Designing a nanobody against a SnoaL-like domain-containing protein

A surface rich in glycines and small polar residues offers a binder few side chains to grip. That is the problem at this site on a SnoaL-like domain-containing protein from Alphaproteobacteria, where helices and loops present exposed backbone among scattered hydrophobic and charged groups. A binder has to cover the nonpolar patches while supplying partners for any polar groups it takes away from water.

Target sequence: MTDQTITDAEKAFAPIRAYIDALNSGDVDGVRAAYHFPHVLFNRGRVVHYPTADSFSLGDFLNRVGPDGWVRSSIDSHRVVLSGPQKVHFDVRFTRWRADGSAIGVHHSLYIVTEIDGRWGLQSRSSYG

Starting nanobody sequence: EVQLVESGGGVVQPGGSLRLSCVASRITFSLDYMAWYRQTPGNQRDWLATIFKDDRTTYADSVKGRFTVSRDNAKNTVYLQMNSLRPEDTALYYCRDLITGYWGQGTLVTVSS

The predicted pose of the binder on its target:
Amino acid sequence: MTDQTITDAEKAFAPIRAYIDALNSGDVDGVRAAYHFPHVLFNRGRVVHYPTADSFSLGDFLNRVGPDGWVRSSIDSHRVVLSGPQKVHFDVRFTRWRADGSAIGVHHSLYIVTEIDGRWGLQSRSSYG
Amino acid sequence: EVQLVESGGGVVQPGGSLRLSCVASRITFSLDYMAWYRQTPGNQRDWLATIFKDDRTTYADSVKGRFTVSRDNAKNTVYLQMNSLRPEDTALYYCRDLITGYWGQGTLVTVSS
Repeated sequence: MTDQTITDAEKAFAPIRAYIDALNSGDVDGVRAAYHFPHVLFNRGRVVHYPTADSFSLGDFLNRVGPDGWVRSSIDSHRVVLSGPQKVHFDVRFTRWRADGSAIGVHHSLYIVTEIDGRWGLQSRSSYG
Repeated sequence: EVQLVESGGGVVQPGGSLRLSCVASRITFSLDYMAWYRQTPGNQRDWLATIFKDDRTTYADSVKGRFTVSRDNAKNTVYLQMNSLRPEDTALYYCRDLITGYWGQGTLVTVSS
């Protein structure tokens, strides 16, 4: 990994941080801005395709995690799995939290970020729940 | 169909205050995840604040400390209290249901000296 590749990996992680921050704020347009479209989610045997920003909303997420008491997520750690000039694959470990500070659970996701027209964005997520 | 109706907009001098209301018209509608936005001509709608199911609130930096979002479930209403208003707060203000993505019609706030 060269100095330029390390710098690109650091730039490539910024959209993931922005995504989590926007999610925690309930800022759906912040989430969309952190993504590239078309955006694909692989989750528990389902493939969800978001062809445009307008096709994405927070409703599915909030309906899924709301009953568990979700109030925020925190990034615990990340590592580069595969890196190239315009694409980075991250293994991201994050925790979902309740208002009383108890953990709902720890989750792992593979996040693929791409650089398109000078902007790094989260293009795809592969998640286990 | 979910309907959201904002009200409380008007003309106010700089330094003044306004309280906006967002009433959901359906009796079974939940206000669990509601947000406020504003829009100036020629620009996209800007997120301002969110209120969550557990009453936690979040704010954009531009309004933090001046605006407060609250909810009254008995009245099926979400409020935006706006204090220390500035001319740059002049905009059309919207509430939004984050579950459905549905927008209200908006209420105009004008801050002028």

All structures here are computed, and each outcome reflects a predicted assessment of the interface rather than a measured affinity. Residues are numbered sequentially along each chain, not by an antibody scheme.

In the starting model, the binder's CDR2 makes hydrogen bonds to the target's backbone: T50 to S25 and G26, T58 to S25, and R56 to N24 and V71. In the same loop, F52 lies against target S25, G26 and W70, and D54 against target V71 and A99. Framework W47 covers target S25 and D27, and Y33 in CDR1 rests on target L62. In CDR3, L98 meets target G26, I99 meets target L62 and N63, and R96 sits near the like charge of target R32. Each step applies one or two substitutions to the best design so far, called the incumbent, and is compared with it.

Step 1. Y33F scores below the incumbent. The binder's CDR1 ring still rests on target L62 without its hydroxyl, but binder F52 loses its contact with target G26. A small shift in how the rings sit may be responsible, although the contacts show no direct role for the hydroxyl in this design.

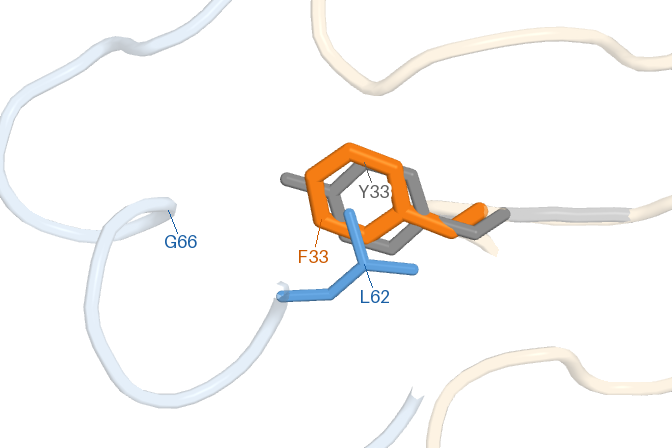
Y33F beside target L62 and G66, with the old side chain in gray, the new one in orange and target residues in blue. In every panel, a dashed line is a polar contact in that particular model; the discussion ignores those that don't recur across predictions.

Step 2. Y33S/L98Y is predicted to diminish binding greatly. The pair removes the CDR1 ring from target L62 and puts a bulkier side chain where the CDR3 leucine meets target G26. The variant cannot be placed reliably on the target, so lost packing and crowding are both possible causes, and neither substitution can be singled out.

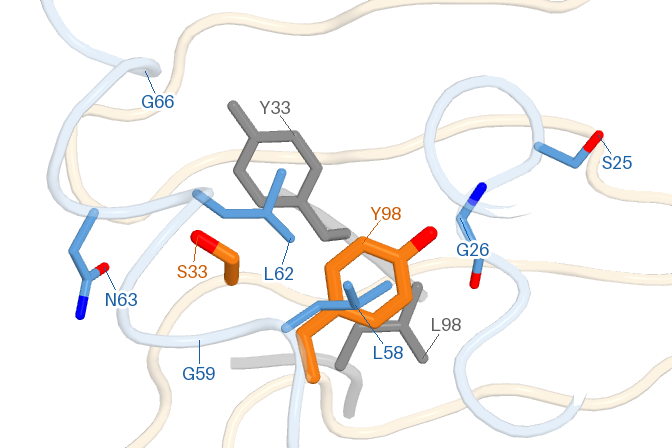
L98Y and Y33S with target S25, G26, L58, G59, L62, N63 and G66.

Step 3. With F52P/I99G, the modelled interaction gets much weaker. In the incumbent, binder F52 covers target S25, G26 and W70, while binder I99 covers target L62 and N63. No dependable arrangement emerges for the variant. Both substitutions remove hydrophobic surface, and they may also disturb the loops, since proline restricts a backbone and glycine loosens it.

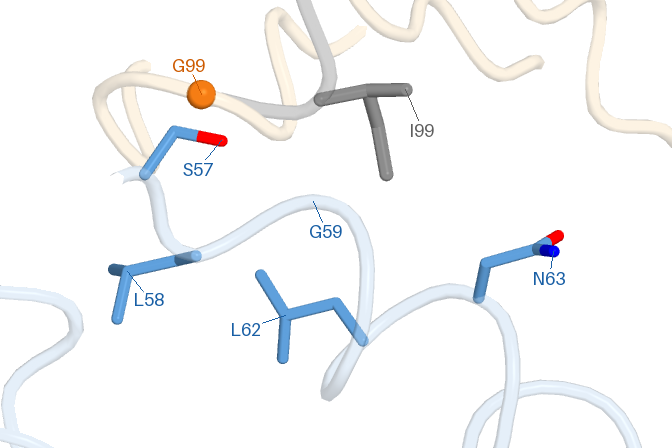
I99G near target S57, L58, G59, L62 and N63.

Step 4. Y33V/R56L gives a far poorer predicted binder. Valine has less reach than tyrosine toward target L62, and leucine cannot supply the side-chain hydrogen bonds that binder R56 makes to the backbone of target N24 and V71. Either loss could matter, but the modelled complex is too uncertain to show the new contacts.

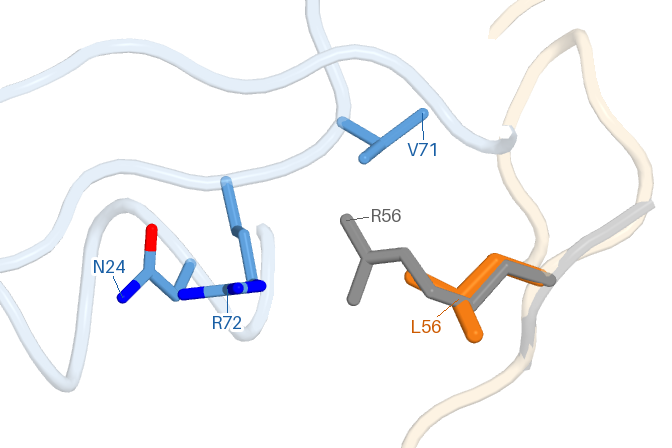
R56L, with the variant laid onto the earlier design's pose, beside target N24, V71 and R72.

Step 5. L98S is predicted to be severely damaging. The CDR3 leucine lies against target G26, and with serine in its place the binder has no well-defined position on the target. This single substitution isolates the value of L98. Because glycine has no side chain, the binder probably has to provide the bulk at this spot, and serine may be too short and polar.

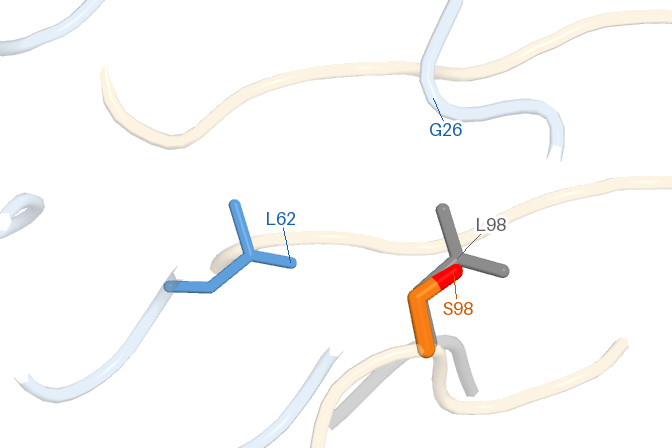
L98S with target G26 and L62.

Step 6. F52L is predicted to diminish binding. The CDR2 phenylalanine spans target S25, G26 and W70, whereas leucine only grazes target V71. Elsewhere, binder I99 loses target N63, and binder R56 comes close to the like charge of target R72. A broad, flat ring seems to fill this patch better than a branched side chain, and may help position its neighbors.

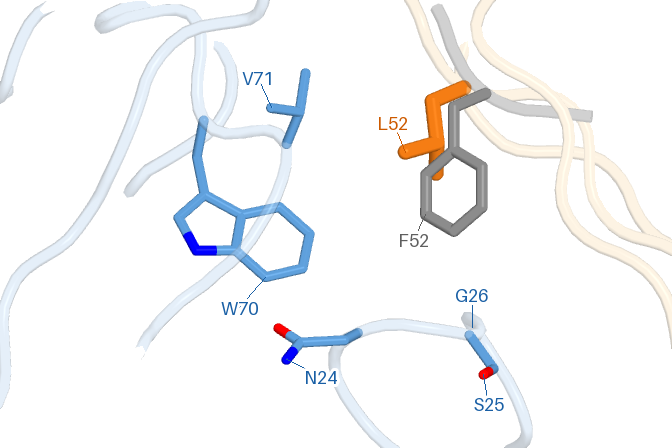
F52L among target N24, S25, G26, W70 and V71.

Step 7. Y33F/R56G scores far below the incumbent. Glycine removes the side chain that bonds to the backbone of target N24 and V71, and the prediction yields no trustworthy binding geometry. Y33F alone costs less on the same background in step 1, which suggests that losing binder R56 adds substantial harm. The starting design is still the incumbent.

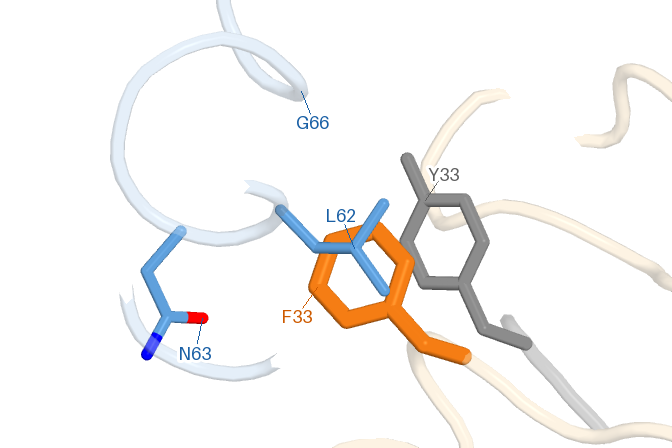
Y33F next to target L62, N63 and G66.

Step 8. G101N is predicted to boost binding. The CDR3 glycine has no consistent contact with the target, while asparagine reaches target S57. A small polar side chain plausibly suits this serine, extending the interface without giving up an existing contact. G101N is carried forward.

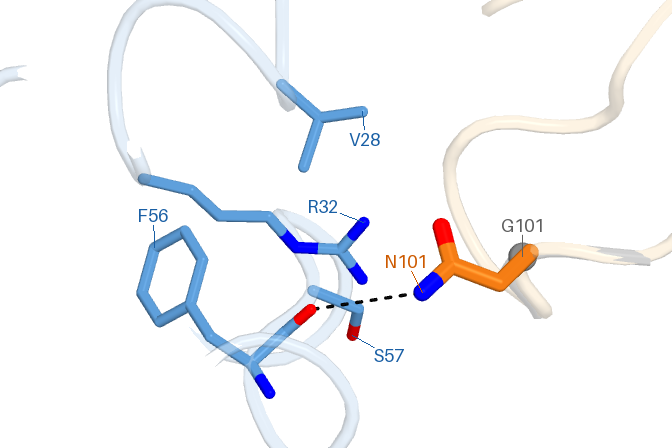
G101N with target V28, R32, F56 and S57.

Step 9. With D54G, the modelled interaction gets stronger. The CDR2 aspartate lies against target V71 and A99. Glycine gives up those contacts, and binder I99 gains one with target G59. A likely reading is that holding a carboxylate against nonpolar side chains costs more than the contact is worth, though added loop flexibility could also help. The incumbent now carries D54G/G101N.

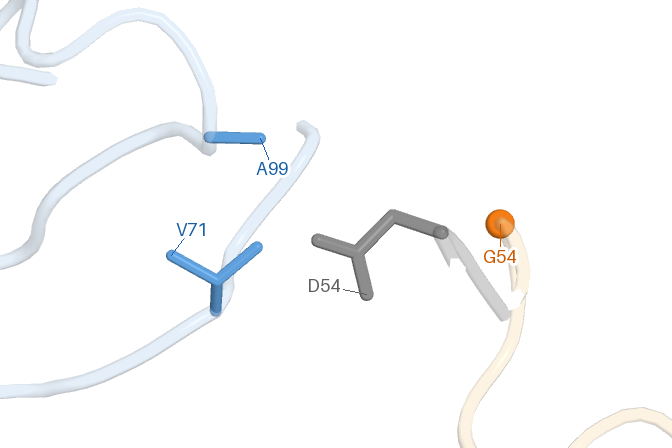
D54G beside target V71 and A99.

Step 10. Y33W/T58Y makes a much poorer predicted binder. Both substitutions enlarge residues already touching the target: binder Y33 rests on target L62, and binder T58 fits against target S25 and bonds to its backbone. The variant's placement is unreliable, so crowding and loss of the threonine's hydrogen bond remain conjectures.

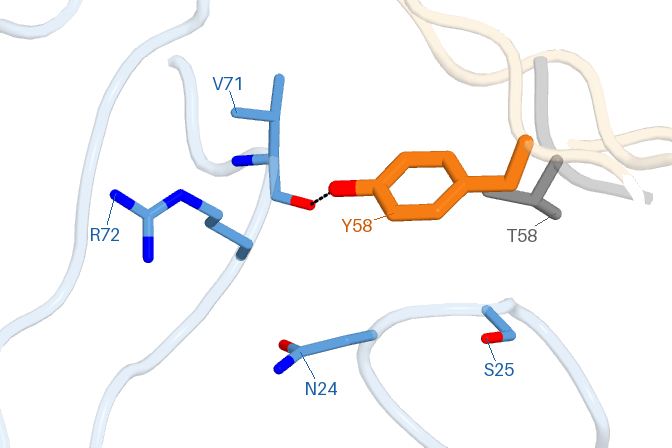
T58Y near target N24, S25, V71 and R72.

Step 11. Y33P is predicted to be highly damaging. Proline still touches target L62, but binder I99 loses target G59, and binder N101 loses a hydrogen bond that it makes in the incumbent to the backbone of target F56. Merely touching L62 appears insufficient. Replacing the aromatic ring with proline may change how the binder sits, with effects that reach CDR3.

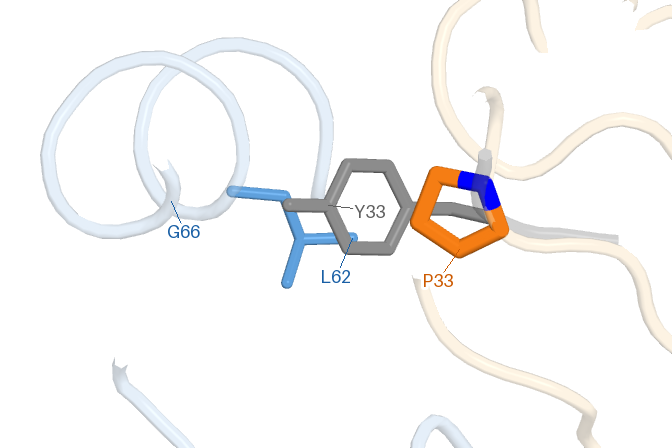
Y33P with target L62 and G66.

Step 12. Y33F/N101D scores above the incumbent. Binder F33 now contacts target G66 and W70 as well as L62, while binder D101 stays against target S57 without the bond to target F56. Binder F52 gains target N24 and V71 and loses G26. Binder R96 loses the incumbent's salt bridge to target D29, and binder I99 loses target G59. Broader aromatic packing may outweigh these losses, but Y33F is unfavorable on the earlier background of step 1, and neither substitution is isolated here. Both are carried forward.

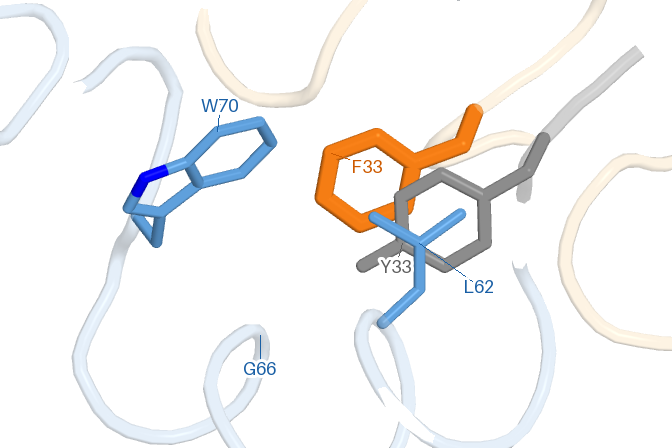
Y33F against target L62, G66 and W70.

Step 13. With F33L, the modelled interaction becomes far weaker. The binder's phenylalanine spans target L62, G66 and W70, and the leucine variant finds no convincing fit. Since leucine is also hydrophobic, the result suggests that this position needs the size and flat shape of an aromatic ring.

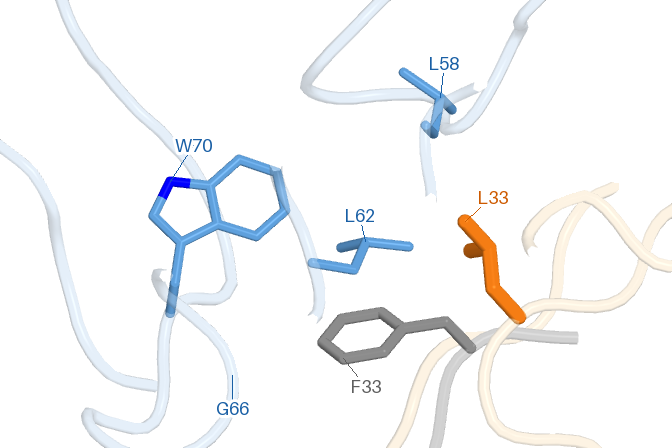
F33L among target L58, L62, G66 and W70.

Step 14. F33Y/K53R is predicted to be advantageous. Binder Y33 keeps the contacts with target L62, G66 and W70 and adds a hydrogen bond to the W70 backbone. In CDR2, R53 preserves the lysine's bond to the backbone of target G66 and also lies against target G69. Each substitution adds a contact, so either could account for the gain. Both enter the incumbent.

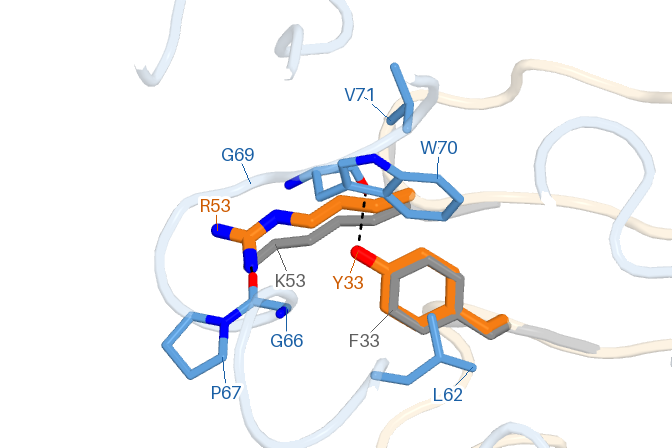
F33Y and K53R with target L62, G66, P67, G69, W70 and V71.

Step 15. R53S/D101N is predicted to be tolerated, scoring about level with the incumbent. Binder S53 gives up the bond to target G66 and only brushes target G69, W70, V71 and A99. Binder N101 meets target S57, as the aspartate does. Both positions may be permissive, or the two effects may offset each other. The incumbent is unchanged.

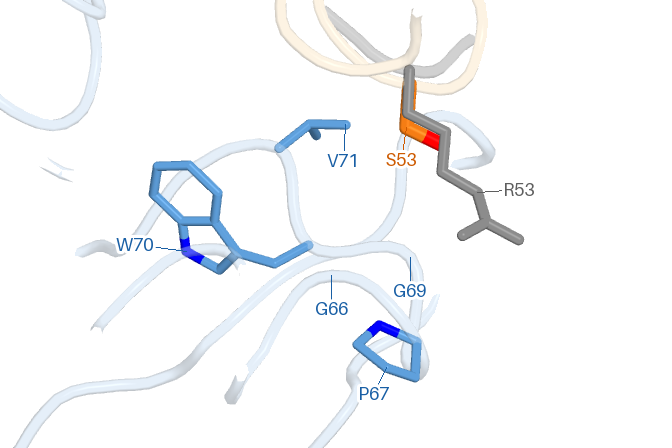
R53S near target G66, P67, G69, W70 and V71.

The best design overall is the one from step 14. It differs from the start by K53R/D54G/G101D, with position 33 back at tyrosine. It scores far above the starting nanobody, and its interface is predicted with confidence.

Final nanobody sequence: EVQLVESGGGVVQPGGSLRLSCVASRITFSLDYMAWYRQTPGNQRDWLATIFRGDRTTYADSVKGRFTVSRDNAKNTVYLQMNSLRPEDTALYYCRDLITDYWGQGTLVTVSS

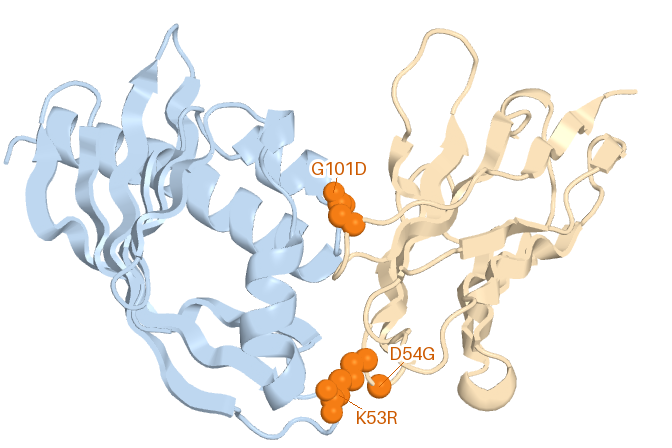
The whole final complex, with the target in pale blue, the binder in pale orange and the side chains that differ from the start as orange spheres.

For this target, the predictions favor a hydrophobic core built from binder positions 33, 52 and 98. Position 33 is best served by tyrosine or phenylalanine over target L62, G66 and W70, with tyrosine also able to bond to the backbone. Position 52 favors phenylalanine against target S25 and W70, and position 98 favors leucine over target G26. Binder I99 adds packing on target L62, though its contribution is never isolated.

Around this core, the favored designs make hydrogen bonds to the target's backbone through binder T50, R56 and T58. The evidence is clearest for R56, since T58 changes only in a pair and T50, like W47, is never varied. At the edges, the predictions favor glycine over aspartate at binder position 54, and asparagine or aspartate over glycine at 101. Arginine fits at 53 but does not appear essential.

The predictions argue against small or nonaromatic residues at binder position 33, leucine at 52, serine at 98, removal of the arginine at 56, and enlarging 33 and 58 together. Predicted binding is best when the core and its backbone hydrogen bonds are preserved and the edges match the polarity of the target surface they face.